# Changing a minibinder against RuvA

The target is the Holliday junction branch migration complex subunit RuvA from a Poribacteria bacterium.

Target sequence: MIAHLIGTLSHIDTKEVVVDVNGVGYLVEVAERTINELPPIGEPITFYTYYTQNRDNDIKLYGFTSRDALKMFEMAMTVKGVGPSLAQNIVTRLSPSQFQQAVLKENMATLMRVPRLGKELAQLIILKLKRNIAKVKLEEKTELVGDGSTYQAVINVLVNLGASELDAEQAVEQAQQTLGDAAERDELVKEALRYIRN

Starting binder sequence: SPDLDKILKLFYPHFMRTLDEMRRAGVSVEQAREKYREMMSHFSDVLALYDFSEADRAQIRRFPQELREARRKLLEALRQ

The predicted pose of the binder on its target:
Amino acid sequence: MIAHLIGTLSHIDTKEVVVDVNGVGYLVEVAERTINELPPIGEPITFYTYYTQNRDNDIKLYGFTSRDALKMFEMAMTVKGVGPSLAQNIVTRLSPSQFQQAVLKENMATLMRVPRLGKELAQLIILKLKRNIAKVKLEEKTELVGDGSTYQAVINVLVNLGASELDAEQAVEQAQQTLGDAAERDELVKEALRYIRN
Amino acid sequence: SPDLDKILKLFYPHFMRTLDEMRRAGVSVEQAREKYREMMSHFSDVLALYDFSEADRAQIRRFPQELREARRKLLEALRQ
């Protein structure tokens, strides 16, 4: 059992990294999204790990930069038909909070946004995880809930991406006019980006 | 793709301005690492909203490499 690695990032590839811990190089499989968040080679890194062994006795380590992401990966893996690749897709496309809420609210549409997560598997995930995921207390707080919170949250997404506050406000206003009052947060973001002037 | 182009045209100048601001302010190395993580997390959240083609995904995988030298230079300057 390897629960975490604290060391130096020594190599980065498409889906894998090497963490050097006092001269031992650990090969860690990571989500594509995690690659985008890594520091330069030679810098300190901490991974929370999922240790597994396949039928050929090949050891695999899956690495996450947050405990919440590891926890969601582990919970997803308990569901029959959810292997490591699909579990990686879940934690790539949905934040820990979004995954938790999607399961609790039985939000099939949100779950099915995940690549290769079909209707039957989404139903099984909800069935198997609803009880246990309700008990999970997440360490990171990522968003506020509410109508005013949704509009402001979309503005904040655009500002954090690099838009001026004025341009973000105008783009969100236009997006809301186009999509209507019932538009979901993610669709508002995508539409608002169309209105941002380069 | 047009969506990816738009996102990159917003984010790249924003990233570079933020690095320059941190350099001028003389923030700690730890503050610079945390800010990098924060910015790349926001960037990745937006990218996750789209079903990009394989060509676009290949471009996305290469993008952090384009940022690596600017970040390295910042960290060297802050250790001064």
């Amino acid at each position: 059992m390897i629960a975490h690695l604290i060391g130096t990032l020594s190599h980065i590839d498409t889906k894998e990294v090497v963490v050097d811990v006092n001269g031992v190089g650990y090969l860690v499989e990571v989500a594509e999204r995690t690659i985008n968040e890594l520091p330069p080679i030679g810098e300190p890194i901490t991974f929370y790990t999922y240790y597994t062994q396949n039928r050929d006795n090949d050891i695999k380590l899956y690495g996450f930069t947050s405990r919440d992401a590891l926890k969601m990966f582990e919970m997803a893996m308990t569901v029959k038909g959810v292997g490591p690749s699909l579990a990686q897709n879940i934690v790539t496309r949905l934040s820990p909070s979004q995954f938790q809420q999607a399961v609790l609210k039985e939000n099939m549409a949100t779950l099915m946004r995940v690549p290769r997560l079909g209707k039957e598997l989404a139903q099984l995930i909800i069935l198997k995880l609803k009880r246990n995921i309700a008990k999970v207390k997440l360490e990171e707080k990522t968003e506020l809930v509410g109508d005013g919170s949704t509009y402001q949250a979309v503005i904040n997404v655009l500002v954090n991406l690099g838009a001026s506050e004025l341009d973000a406000e105008q783009a969100v206003e236009q997006a809301q006019q186009t999509l209507g009052d019932a538009a979901e947060r993610d669709e508002l973001v995508k539409e608002a980006l169309r209105y941002i002037r380069n | 793709s047009p969506d990816l182009d738009k996102i990159l045209k917003l984010f790249y100048p924003h990233f570079m301005r933020t690095l320059d601001e941190m350099r001028r302010a003389g923030v700690s190395v730890e503050q610079a690492r945390e800010k990098y993580r924060e910015m790349m997390s926001h960037f990745s959240d937006v990218l996750a909203l789209y079903d990009f083609s394989e060509a676009d995904r290949a471009q996305i995988r290469r993008f952090p490499q384009e940022l690596r030298e600017a970040r390295r230079k910042l960290l060297e300057a802050l250790r001064q």

All structures and effects described here are computed predictions, not measurements.

## Design 1: H14Y

What happens when tyrosine replaces His14 in the binder's first helix?

Prediction: The change is expected to be harmless, with no gain either. Tyr14 rests against the target's Leu161 and Gly162 as histidine does, but lacks its hydrogen bond to the backbone of Asn160. That bond appears dispensable while a ring covers this spot. The parent sequence keeps His14.

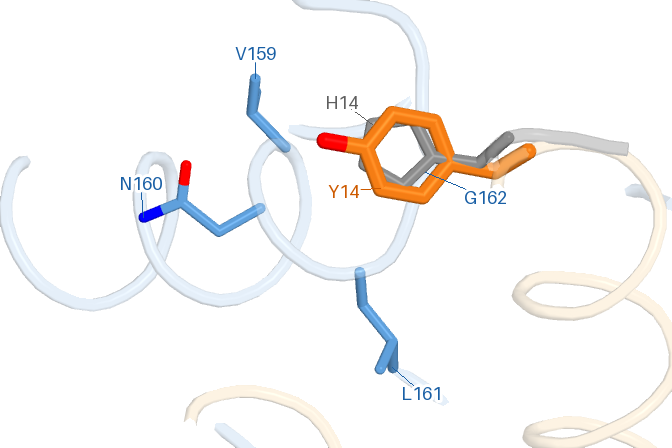
H14Y beside target Val159, Asn160, Leu161 and Gly162, with the old side chain gray, the new one orange and target residues blue. Each close-up shows one of several predicted models, with close polar atoms joined by dashes; the description keeps to bonds found in a majority of the models.

## Design 2: R57K

How does the binder respond to lysine in place of Arg57 in its third helix?

Prediction: The modelled effect is positive, and R57K enters the parent sequence. Arg57 only grazes the target's Glu32, and Lys57, also positively charged, makes no lasting contact with the target. The contacts do not explain the gain.

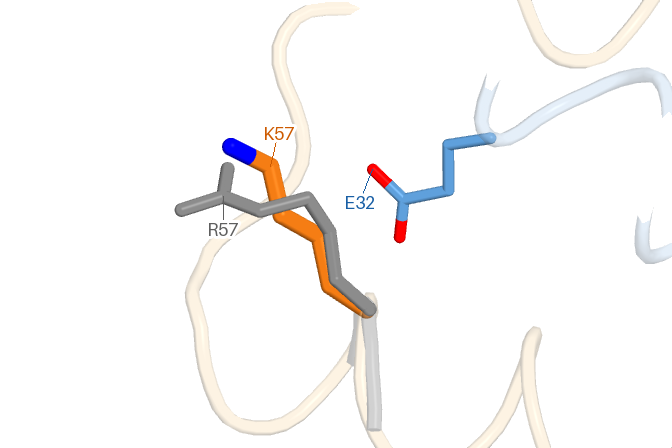
R57K with target Glu32.

## Design 3: K6Y

What follows from exchanging Lys6, in the binder's first helix, for tyrosine?

Prediction: This design is less likely to bind, by the model. Lys6 hydrogen-bonds to the backbone of target Leu193 and Ile196 and lies against Asn198. Tyr6 leans on Ile196 and Arg197 without those bonds, and binder Leu10 loses touch with Ile196.

Binder Asp3 gains a salt bridge to target Arg197, and the backbone of binder Leu49 bonds to target Lys190, but these apparently do not compensate. Lysine's flexible amine probably suits the exposed carbonyls at the end of the target helix. Lys6 stays.

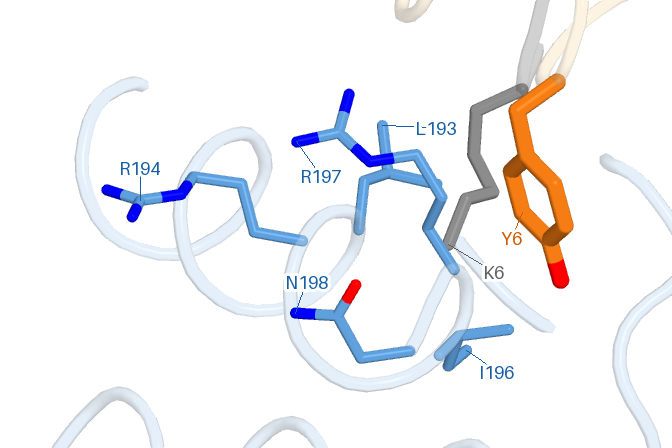
K6Y near target Leu193, Ile196, Arg197 and Asn198.

## Design 4: E34A

What is the effect of trimming Glu34, in the binder's second helix, to alanine?

Prediction: The model finds essentially no effect. Neither residue holds a contact with the target, so the lost charge probably matters little to the interface. The parent sequence is unchanged.

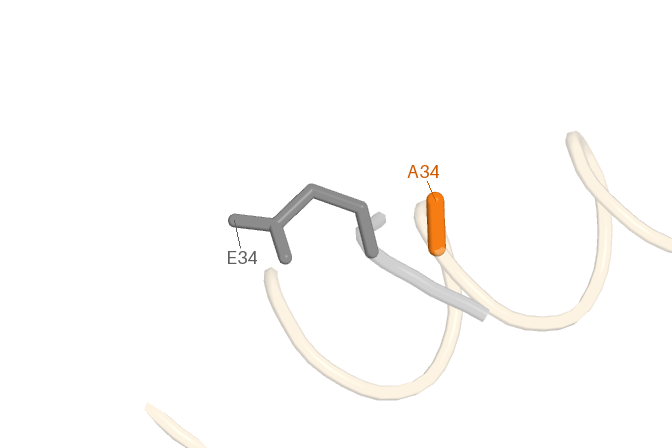
E34A, with no target residue near enough to draw.

## Design 5: R61Y

How does tyrosine fare in place of Arg61 in the binder's third helix?

Prediction: The change is predicted to be harmful and is dropped. Arg61 forms a salt bridge with the target's Glu32. Tyr61 instead hydrogen-bonds to the backbone of Ile12 and touches Asp13, Thr14 and Ile35, while binder Arg68 also reaches target Ile12. A positive charge near this acidic patch may be worth more than the added contacts.

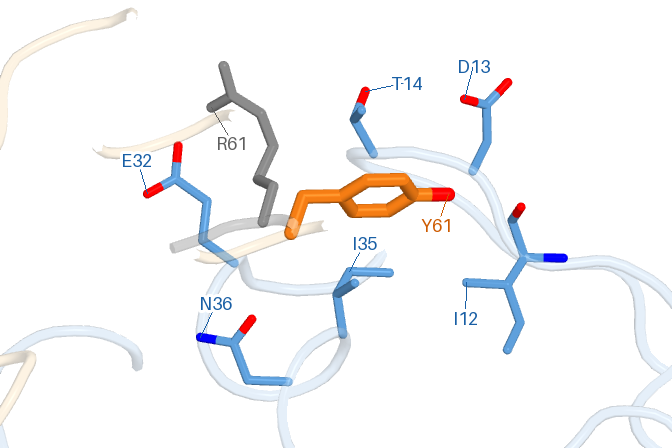
R61Y among target Ile12, Asp13, Thr14, Glu32 and Ile35.

## Design 6: L10Y

What does tyrosine do at the binder's Leu10, in the first helix?

Prediction: The computed effect is strongly negative, so Leu10 remains. Leucine nestles against target Leu161, Gly162, Ala163 and Ile196, and tyrosine keeps all but Leu161. Elsewhere, binder Lys6 leaves target Asn198, binder Tyr36 loses its hydrogen bond to the backbone of target Leu38, and binder Arg68 leaves target Pro40. Such scattered losses suggest that the ring is too bulky and shifts the whole binder.

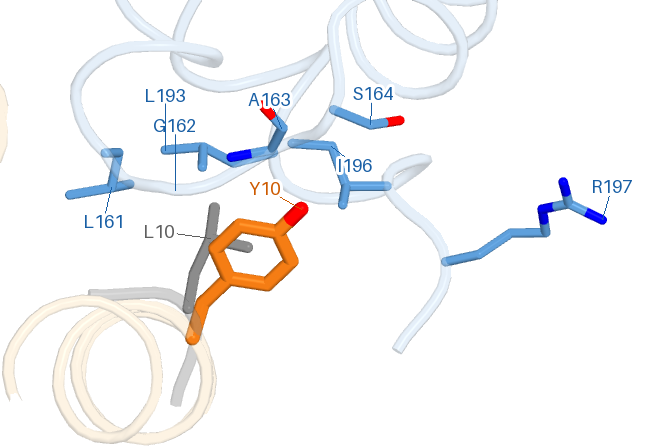
L10Y against target Leu161, Gly162, Ala163 and Ile196.

## Design 7: E38Y

How does the design behave with tyrosine replacing Glu38 in the binder's second helix?

Prediction: The model makes binding less likely, and the change is not kept. Glu38 has no stable target contact, and Tyr38 merely brushes the target's Glu143 and Asn160. Binder His42 gains contact and a backbone hydrogen bond with target Val157, but the Tyr36 bond to target Leu38 and the Arg68 contact with target Pro40 disappear. The ring may favor one side of the interface at the other's expense.

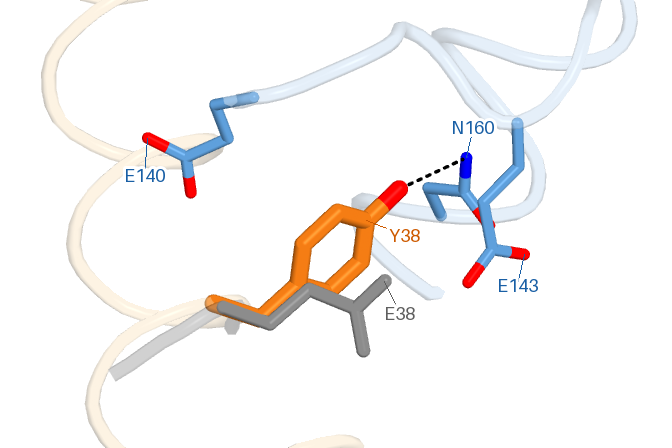
E38Y with target Glu140, Glu143 and Asn160.

## Design 8: H42D

What comes of putting aspartate at His42 in the binder's second helix?

Prediction: The predicted effect is negative. Both side chains touch the target's Asn160, and the only contact lost is a distant one, between binder Lys6 and target Asn198. A short, charged group may cover Asn160 less well than a ring, though the contacts leave the cause unclear. His42 is retained.

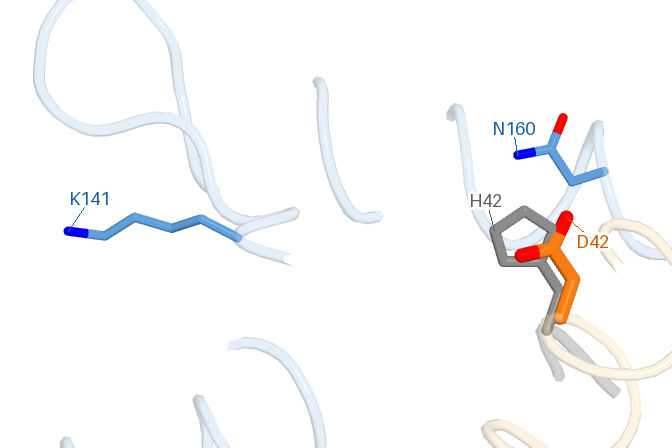
H42D near target Lys141 and Asn160.

## Design 9: P64A

What happens if Pro64, within the binder's third helix, becomes alanine?

Prediction: This change is predicted to be helpful and joins R57K in the parent sequence. Alanine touches the target's Asn36 just as proline does, and the gains come elsewhere along the helix. Binder Lys57 forms a salt bridge with target Glu32, Arg68 reaches target Ile12, and Leu75 meets target Glu43. Proline cannot donate a backbone hydrogen bond, so replacing it plausibly lets the helix settle more evenly against the target.

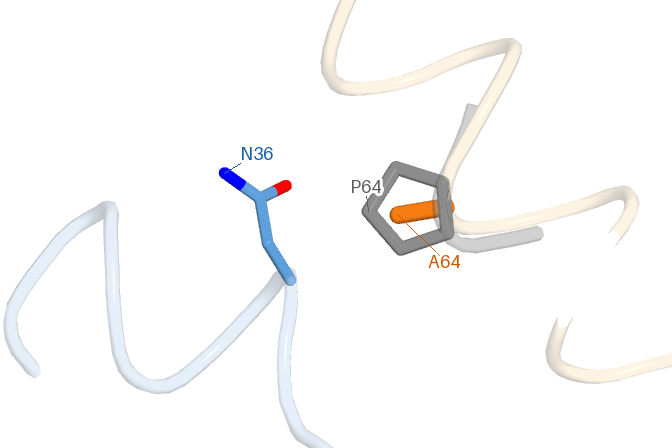
P64A beside target Asn36.

## Design 10: K57F

How does phenylalanine compare with the lysine now at binder position 57?

Prediction: The design is far less likely to bind, by the model, and Lys57 stays. Phe57 touches target Glu32 and Arg93 but cannot form lysine's salt bridge with Glu32. Binder Ala48 loses target Arg93, and binder Arg79 loses its salt bridge to target Glu43. New contacts from binder Tyr50 to target Leu193 and binder Arg71 to target Glu43 do not offset this. A hydrophobic ring seems poorly matched to these charged surroundings.

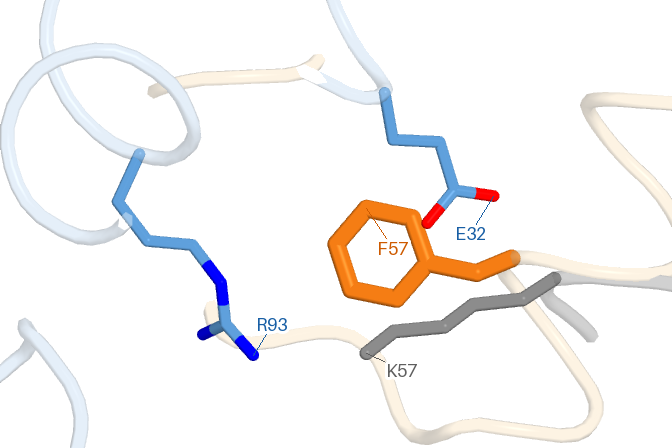
K57F with target Glu32 and Arg93.

## Design 11: A48L

What results from enlarging Ala48, in the binder's second helix, to leucine?

Prediction: A harmful effect is predicted, so alanine is kept. Ala48 sits against the target's Arg93. Leu48 touches target Arg33 and Thr92 and bonds to Arg93 through its own backbone. The contacts show no obvious fault, but a larger nonpolar group may crowd this polar site.

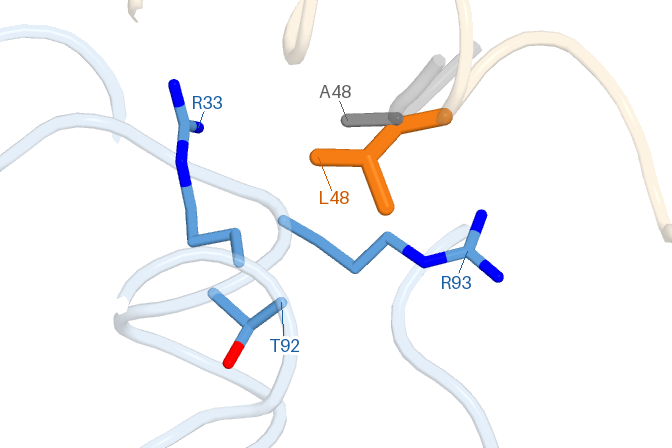
A48L near target Arg33, Thr92 and Arg93.

## Design 12: Q59E

What does glutamate do in place of Gln59 in the binder's third helix?

Prediction: The modelled effect is neutral. Neither side chain engages the target consistently, which probably explains why the added charge is tolerated. The parent sequence keeps Gln59.

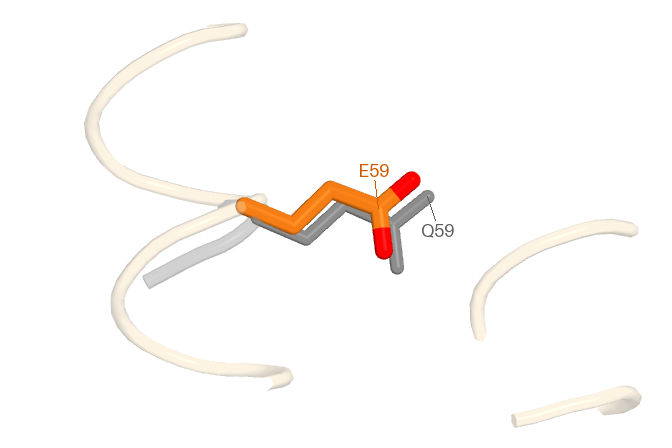
Q59E, with no target residue within drawing range.

## Design 13: R71F

How does the binder fare when Arg71, in its third helix, becomes phenylalanine?

Prediction: Binding becomes more likely, by the model, and R71F is carried forward. Arg71 lies across the target's Pro39 and Pro40. Phe71 rests on Pro40 alone, and binder Tyr36 gains packing against target Leu38. Aromatic rings often stack well on proline, so this nonpolar loop may suit phenylalanine better than a charged side chain.

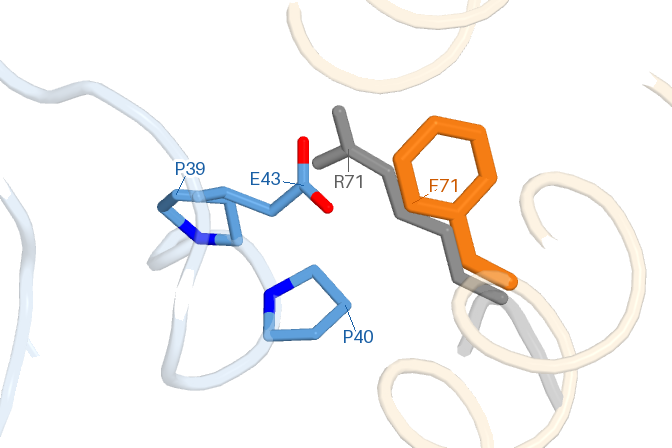
R71F with target Pro39, Pro40 and Glu43.

## Design 14: L10A

What is the effect of alanine at the binder's Leu10?

Prediction: The change is predicted to be harmless, though no improvement, and is not adopted. Ala10 only skims target Leu161 and Gly162, giving up leucine's contacts with Ala163 and Ile196, while binder Tyr50 gains contact with target Leu193. Taken with L10Y, this suggests that avoiding excess bulk here matters more than filling the space.

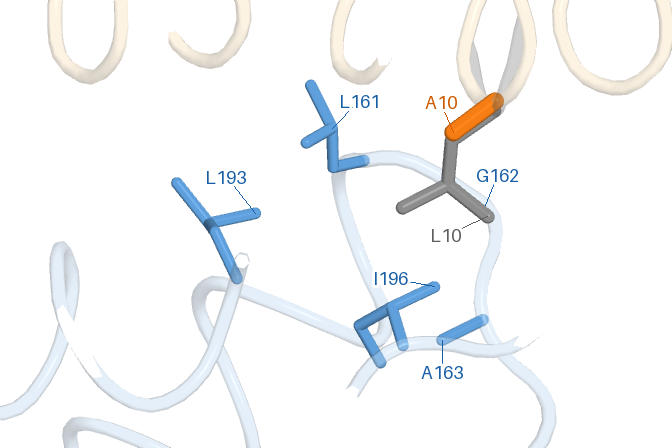
L10A near target Leu161, Gly162, Ala163, Leu193 and Ile196.

## Design 15: A64V

How does valine compare with the alanine now at binder position 64?

Prediction: The model sees little difference, so Ala64 stays. Proline, alanine and valine all touch the target's Asn36. That valine matches alanine supports the inference that the earlier gain comes from removing proline from the helix.

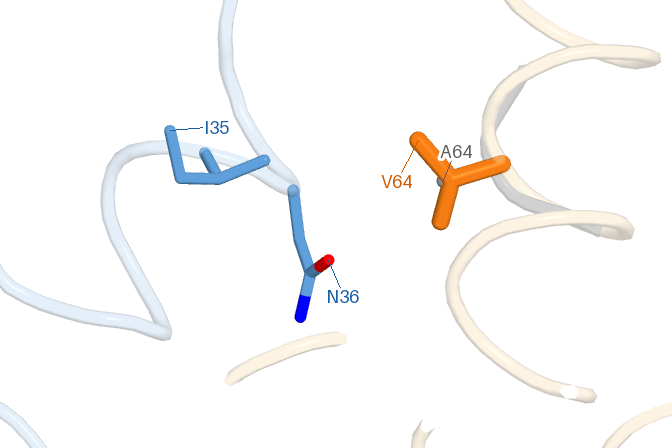
A64V beside target Ile35 and Asn36.

## What the predictions favor

The best design, from Design 13, carries R57K, P64A and R71F. It is much more likely to bind than the starting sequence, by the model, and its interface is predicted with confidence.

Final binder sequence: SPDLDKILKLFYPHFMRTLDEMRRAGVSVEQAREKYREMMSHFSDVLALYDFSEADKAQIRRFAQELREAFRKLLEALRQ

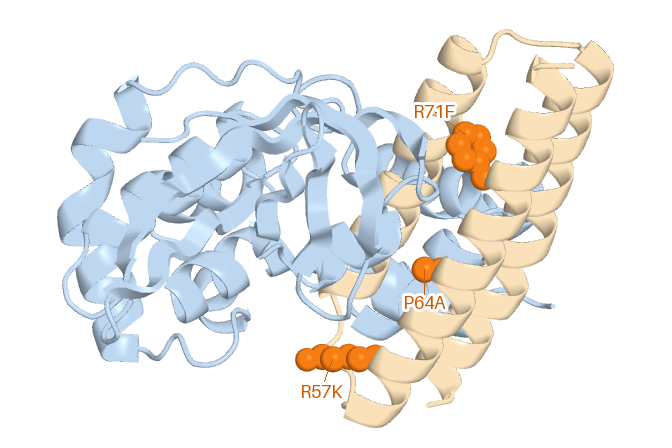
The final complex, with the target pale blue, the binder pale orange and side chains that differ from the start as orange spheres.

On the binder's first helix, the predictions favor lysine at 6 for the target's backbone near Ile196, leucine or alanine at 10, and histidine or tyrosine at 14 over target Leu161 and Gly162. On the second, they favor keeping His42 against target Asn160 and a small residue at 48. On the third, they favor lysine at 57 beside target Glu32, arginine at 61, alanine or valine at 64, and phenylalanine at 71 on target Pro40.

Other modelled contacts are not tested directly. Binder Ile7, Phe11 and Val46 surround target Leu161, and binder Tyr36 and Arg68 hold the loop around target Leu38. Binder Arg33 and Arg79 pair with target Glu43, binder Asp45 with target Arg33, and binder Asp51 with target Arg93.

The predictions argue against proline at binder position 64, aspartate at 42, leucine at 48, tyrosine at 6, 38 or 61, and above all tyrosine at 10 or phenylalanine at 57.